# A minibinder against a glutathione-cleaving enzyme

Our target is a glutathione-specific gamma-glutamylcyclotransferase from a protostome, possibly just one domain of it. The site is a helical stretch from Pro71 to Tyr83, together with the loop residues Asp14, Phe15, Pro16 and His70.

Here is the target: MWIFGYGSLIWKVDFPFKRKLVGYVKGYVRRFWQGSEDHRGVPGKPGRVVTLVKSDSPEDVVWGVAYEIHPEDEIMVRTHLDYREKGGYRSLAVQFNPVDNMHTPFFLDIYIGSNDNPFFLGPAGNDEIAYQISFAVGPSGSNADYLFELAKAMKSIAPQAEDSHLYDLERKVKQILKHSHTAVNSASSNMSKQALAL

And here is our starting binder, 77 residues long: MKSLSRKKKFKKFLKEQGYKNYEFLFNFKFFGFEFFVFRDEKGEYYIVFVDDKFAILFRIRKSLYIRIKKKYKIKNQ

It lays a four-stranded sheet across the site, with its second helix beside the target's Glu72 and Asp73. Every structure and binding effect we discuss is computed, not measured, and could be mistaken. Each mutant is built on the best design so far, the incumbent, and compared with it. Substitutions always name binder residues.

## The sheet and its edges

For this binder, Phe35Thr/Phe54Thr is predicted to hinder binding severely. Phe35, on strand 2, covers the target's Met76 and Thr79, while Phe54, on strand 4, meets its Asp82 and Tyr83. The mutant has no reliable placement, perhaps because threonines cannot fill the space of those rings. We keep the starting design.

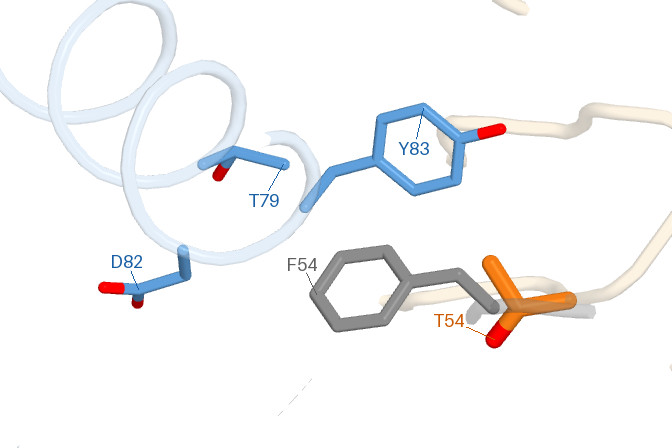
Phe54Thr beside the target's Thr79, Asp82 and Tyr83, with the old side chain gray, the new one orange and target residues blue. Dashes in these pictures mark polar contacts in a single prediction; only those that persist from model to model count as bonds in the text.

For the Phe31Asn/Ile56Ser variant, the predicted strength of binding persists. In the binder's loop, Asn31 trades packing against the target's Asp14, Phe15 and Pro16 for a hydrogen bond to the Asp14 backbone. On strand 4, Ser56 hydrogen-bonds to the target's Thr79, where isoleucine packed. The new bonds may offset the lost packing, and the incumbent stays.

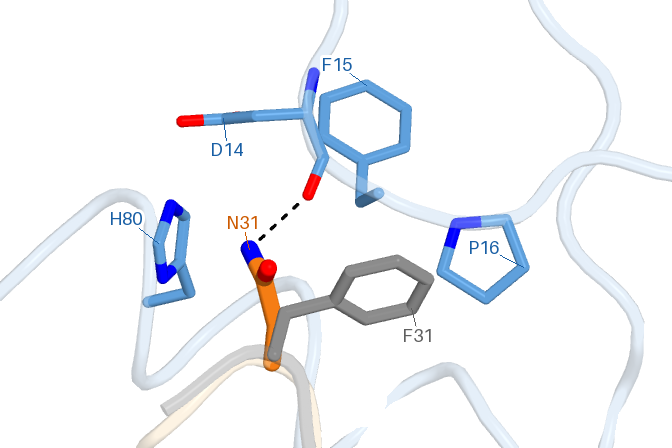
Phe31Asn with the target's Asp14, Phe15, Pro16 and His80.

The modelled interaction between the target and the Phe28Thr/Leu64Arg/Lys71Tyr variant suffers badly. In the incumbent, Phe28 on strand 1 touches the target's Met76. From helix 2, Leu64 rests on its Glu72, and Lys71 forms salt bridges with Glu72 and Asp73. Tyrosine cannot supply that charge, but without a trustworthy pose we cannot assign blame.

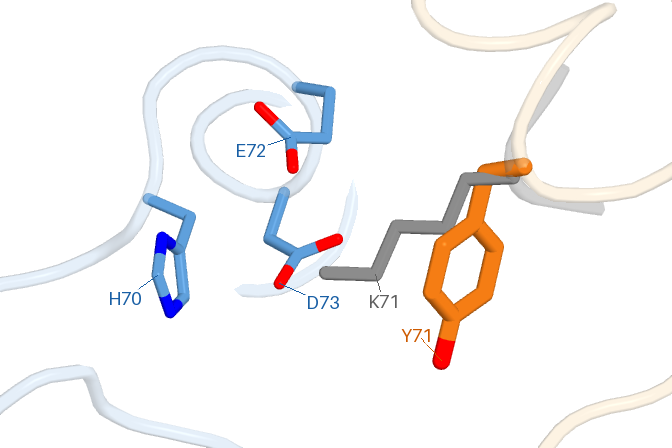
Lys71Tyr, laid onto the earlier design's pose, near the target's His70, Glu72 and Asp73.

Phe33Met/Phe58Ile/Arg61Thr is expected to help binding. On strand 2, Met33 keeps the ring's contacts with the target's His80 and Tyr83 and adds Thr79, so a flexible chain may follow this helix better. Ile58, on strand 4, still meets the target's Ile75, and loop position 61 makes no lasting contact either way. The binder's Phe30 loses the target's Asp73. All three substitutions enter the new incumbent, sharing the credit.

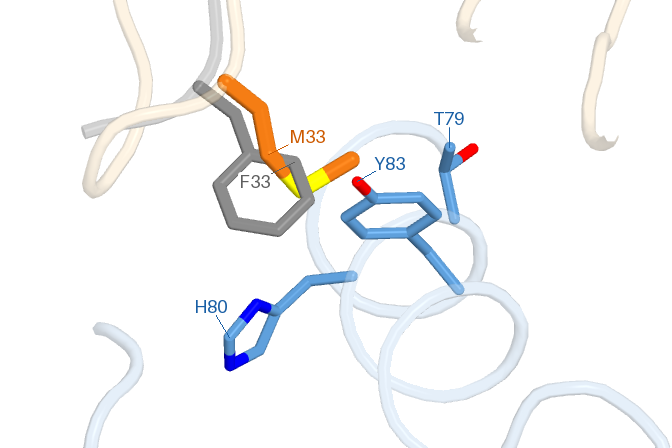
Phe33Met against the target's Thr79, His80 and Tyr83.

## Along the target's helix

With Asp51Val/Ile56Phe, computed binding strength shrinks. Val51, on strand 3, still touches the target's Tyr83 but cannot hydrogen-bond to it as aspartate does. Phe56 reaches beyond the target's Thr79 to Asp82, Tyr83 and Lys86, while the binder's Met33 loses Tyr83, and its Phe30 and Phe31 lose Pro16. The extra bulk may shift the whole sheet.

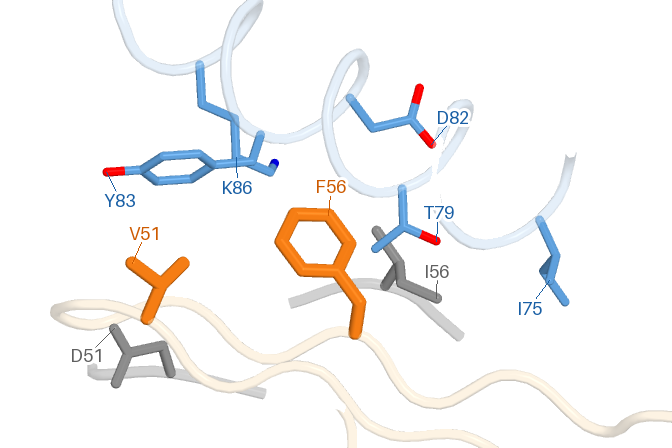
Ile56Phe and Asp51Val with the target's Ile75, Thr79, Asp82, Tyr83 and Lys86.

The predicted interaction also suffers with Ile47Leu/Ile56Gly/Ile60Ala. On strand 3, position 47 switches from the target's Ile75 to Met76, and loop position 60 only grazes Ile75 before and after. Gly56 gives up the target's Thr79 entirely. Unlike the earlier serine, it offers nothing in exchange, and it may loosen the strand.

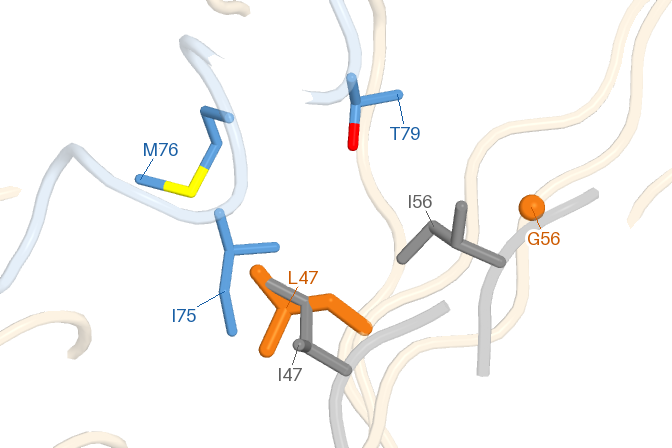
Ile47Leu and Ile56Gly near the target's Ile75, Met76 and Thr79.

For this binder, Met33Thr/Phe49Trp/Ile58Phe hinders modelled binding. Thr33, probably too short, loses its hold on the target's Thr79, His80 and Tyr83. Trp49, on strand 3, covers Thr79 and Tyr83 as phenylalanine does, and Phe58 keeps Ile75. The binder's Asp51 also loses Tyr83, hydrogen bond included, so the trouble seems to center on that target ring.

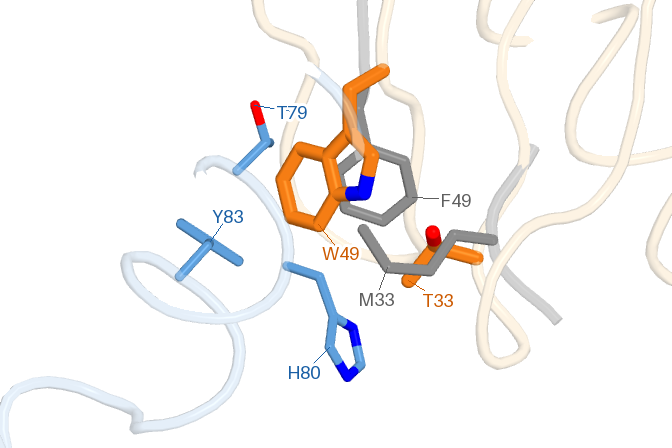
Phe49Trp and Met33Thr beside the target's Thr79, His80 and Tyr83.

For the Phe28Thr/Phe35Tyr variant, expected binding strength falls. Tyr35 retains its packing on the target's Met76 and Thr79 and adds a hydrogen bond to the Met76 backbone, but Thr28 now merely brushes Met76. The new bond may not repay the lost nonpolar cover.

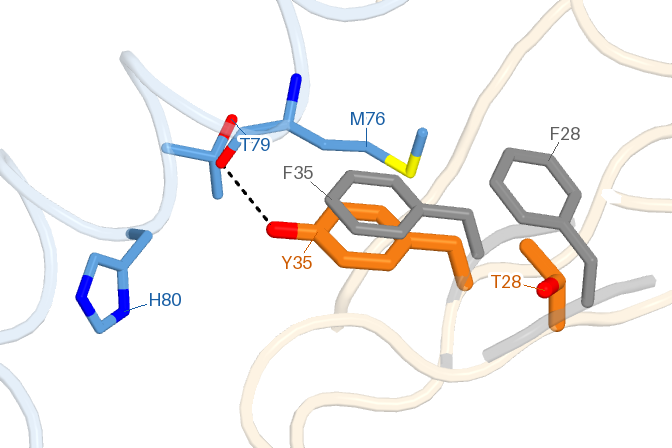
Phe35Tyr and Phe28Thr around the target's Met76, Thr79 and His80.

The computed interaction with the Met33Trp/Ile47Trp variant suffers heavily. No dependable pose emerges. Met33 and Ile47 already fit against the target's helix, the former at Thr79, His80 and Tyr83 and the latter at Ile75, so two bulky indoles may simply lack room.

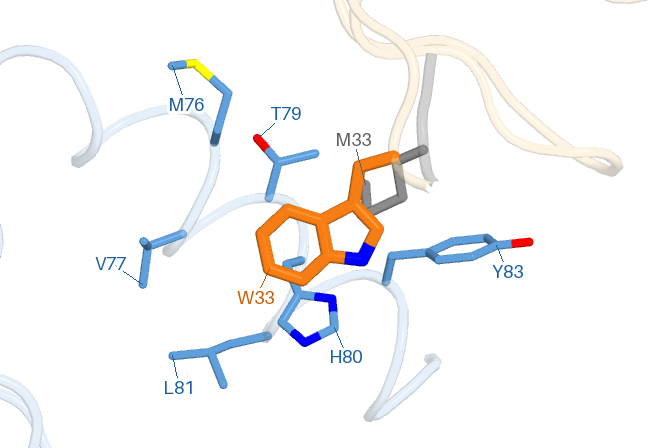
Met33Trp, laid onto the earlier design's pose, among the target's Met76, Val77, Thr79, His80, Leu81 and Tyr83.

Phe49Leu/Leu64Lys is predicted to hinder binding greatly. Leu49 keeps the target's Thr79 but loses Tyr83, as does the binder's Met33. Lys64 moves from the target's Glu72 to Ile75, forming no salt bridge despite the nearby acid. Reduced packing on Tyr83 is a plausible cause. The design that introduced Met33 remains our incumbent.

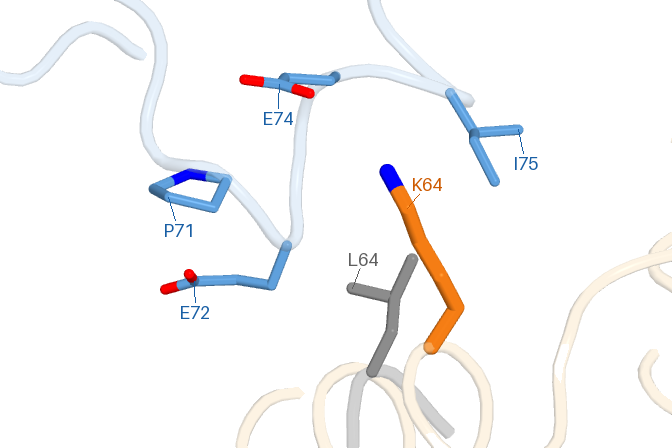
Leu64Lys near the target's Pro71, Glu72, Glu74 and Ile75.

## The loop by Pro16 and the supporting structure

For the Phe30Leu/Phe31Ala variant, the predicted strength of binding grows. Leu30, on strand 1, keeps the target's Pro16 and Met76 but releases Val77 and His80. Ala31 keeps Asp14, gives up Phe15 and Pro16, and picks up His80. Lost contacts hardly explain a gain, though adjacent rings may have crowded this turn. This becomes the incumbent.

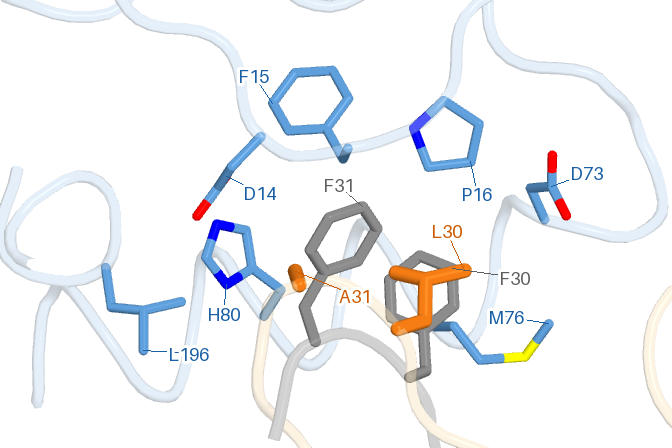
Phe30Leu and Phe31Ala with the target's Asp14, Phe15, Pro16, Asp73, Met76, His80 and Leu196.

The modelled interaction with the Phe13Lys/Ile68Leu variant suffers sharply, and its placement is uncertain. In the incumbent, Ile68 on helix 2 touches the target's Met76. Phe13, on helix 1, has no stable target contact, so a charge there might instead disturb the binder's own fold.

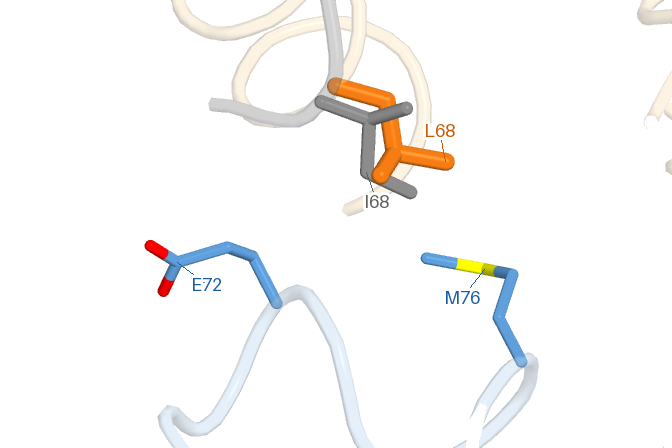
Ile68Leu beside the target's Glu72 and Met76.

Phe49Ile/Ile74Gly is expected to hinder binding severely, again leaving no credible pose. It removes the ring that covers the target's Thr79 and Tyr83. The binder's Ile74 sits in a loop without lasting target contact, though glycine there could add unwanted flexibility.

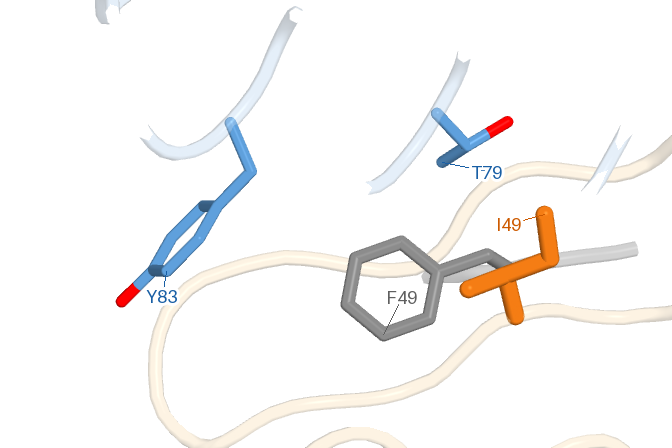
Phe49Ile next to the target's Thr79 and Tyr83.

With Leu30Phe/Ile58His, computed binding strength grows. The restored Phe30, now beside alanine, extends from the target's Pro16 and Met76 to Phe15, Asp73 and Val77. His58 still packs against Ile75. The binder's Ile47 regains Ile75, and both it and Tyr72 meet Met76. One ring at this turn may fit better than two, although His58 could also contribute. We carry both substitutions into the new incumbent.

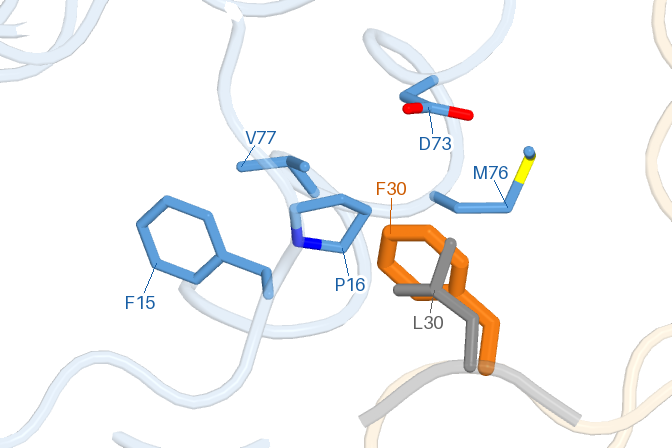
Leu30Phe among the target's Phe15, Pro16, Asp73, Met76 and Val77.

## Around Met76 and Tyr83

The predicted interaction with the Phe30Tyr/Phe35Arg/Ile68Leu variant suffers greatly, with no convincing pose. Tyrosine brings a hydroxyl into Phe30's largely nonpolar niche, and arginine puts a charge where Phe35 covers the target's Met76 and Thr79. Either could be costly. Ile68 only skims the target's Glu72 and Met76, but Ile68Leu has now appeared in two severe losses.

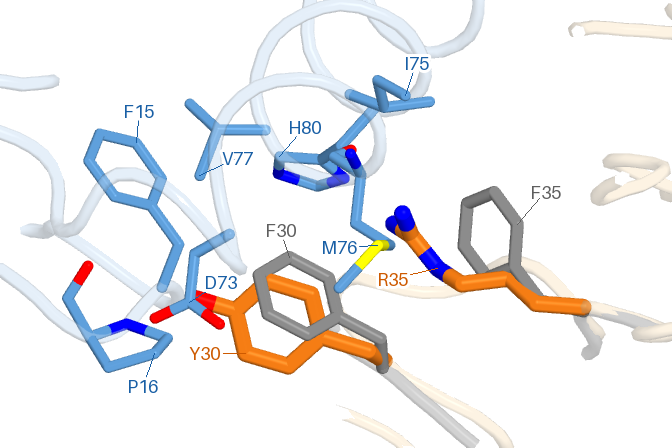
Phe30Tyr and Phe35Arg, laid onto the earlier design's pose, with the target's Phe15, Pro16, Asp73, Ile75, Met76, Val77 and His80.

For this binder, Arg6Tyr/Asp51Phe/Leu64Thr hinders modelled binding. Position 6, on helix 1, loses a glancing touch on the target's Tyr83, and Thr64 lets go of Glu72. Phe51, like valine before it, packs on Tyr83 without the hydrogen bond, which suggests that bond matters. A new one from His58 to the target's Thr79 does not rescue the mutant.

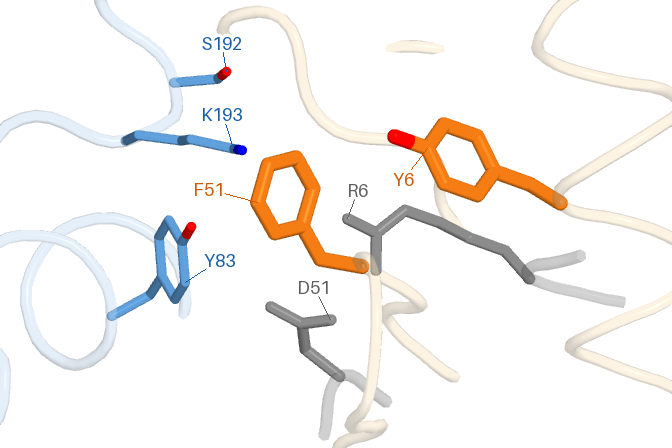
Asp51Phe and Arg6Tyr near the target's Tyr83, Ser192 and Lys193.

For the Phe13Lys/Phe49Ile variant, predicted binding strength shrinks drastically. Lys13 makes no lasting target contact, and Ile49 still meets the target's Thr79 and Tyr83. Elsewhere the fit shifts: Phe30 loses the target's Phe15, Ala31 loses His80 and Met33 loses Thr79, while strand 4 gains contacts. Both substitutions have appeared in severe losses before, and these contacts cannot separate them.

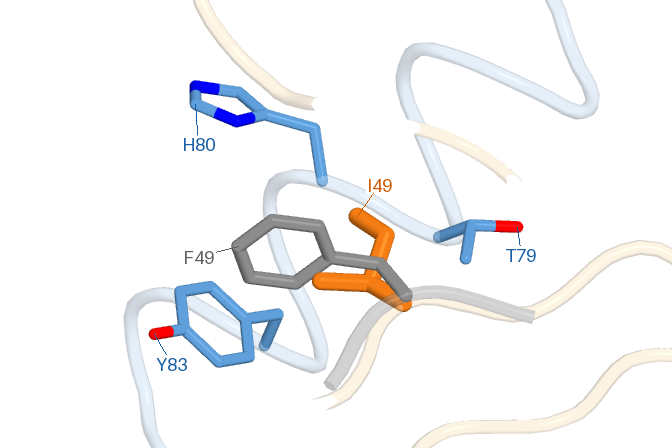
Phe49Ile, with the old binder laid onto the new pose, beside the target's Thr79, His80 and Tyr83.

## What the site asks of a binder

Our best design is the incumbent from Leu30Phe/Ile58His. It differs from the start by Phe31Ala/Phe33Met/Phe58His/Arg61Thr, and is predicted to bind far better, with a confidently modelled interface.

Its sequence is: MKSLSRKKKFKKFLKEQGYKNYEFLFNFKFAGMEFFVFRDEKGEYYIVFVDDKFAILHRITKSLYIRIKKKYKIKNQ

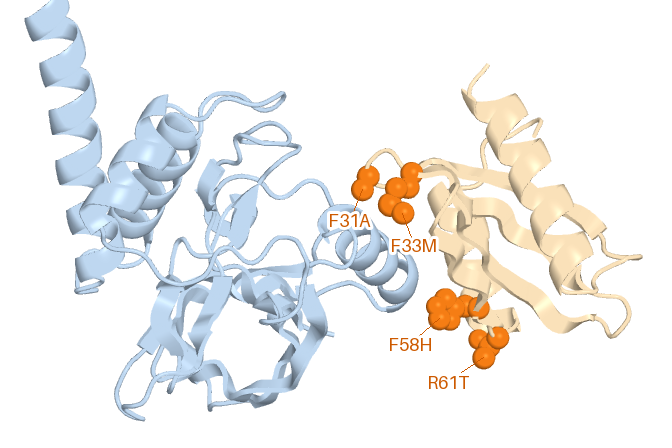
The whole final complex, with the target pale blue, the binder pale orange and side chains that differ from the start as orange spheres.

The predictions favor a largely nonpolar sheet over the target's Ile75, Met76, Thr79 and Tyr83, carried by the binder's Phe28, Phe35, Ile47, Phe49, Phe54 and Ile56. They favor phenylalanine at binder position 30, reaching the target's Phe15 and Pro16, with a small neighbor at 31 and a flexible methionine at 33. Position 58 accommodates several side chains against the target's Ile75.

At the margins, the favored design uses polar groups. Its Asp51 hydrogen-bonds to the target's Tyr83, while Lys71 pairs with the target's Glu72 and Asp73, Tyr72 hydrogen-bonds to Asp73, and Leu64 and Arg67 rest on Glu72.

Because substitutions always come in groups, the warnings are inferences. The predictions argue against shrinking the rings at binder positions 28, 35, 49 and 54, crowding the sheet with tryptophan, making position 51 nonpolar, or putting charge in place of Phe13 or Phe35.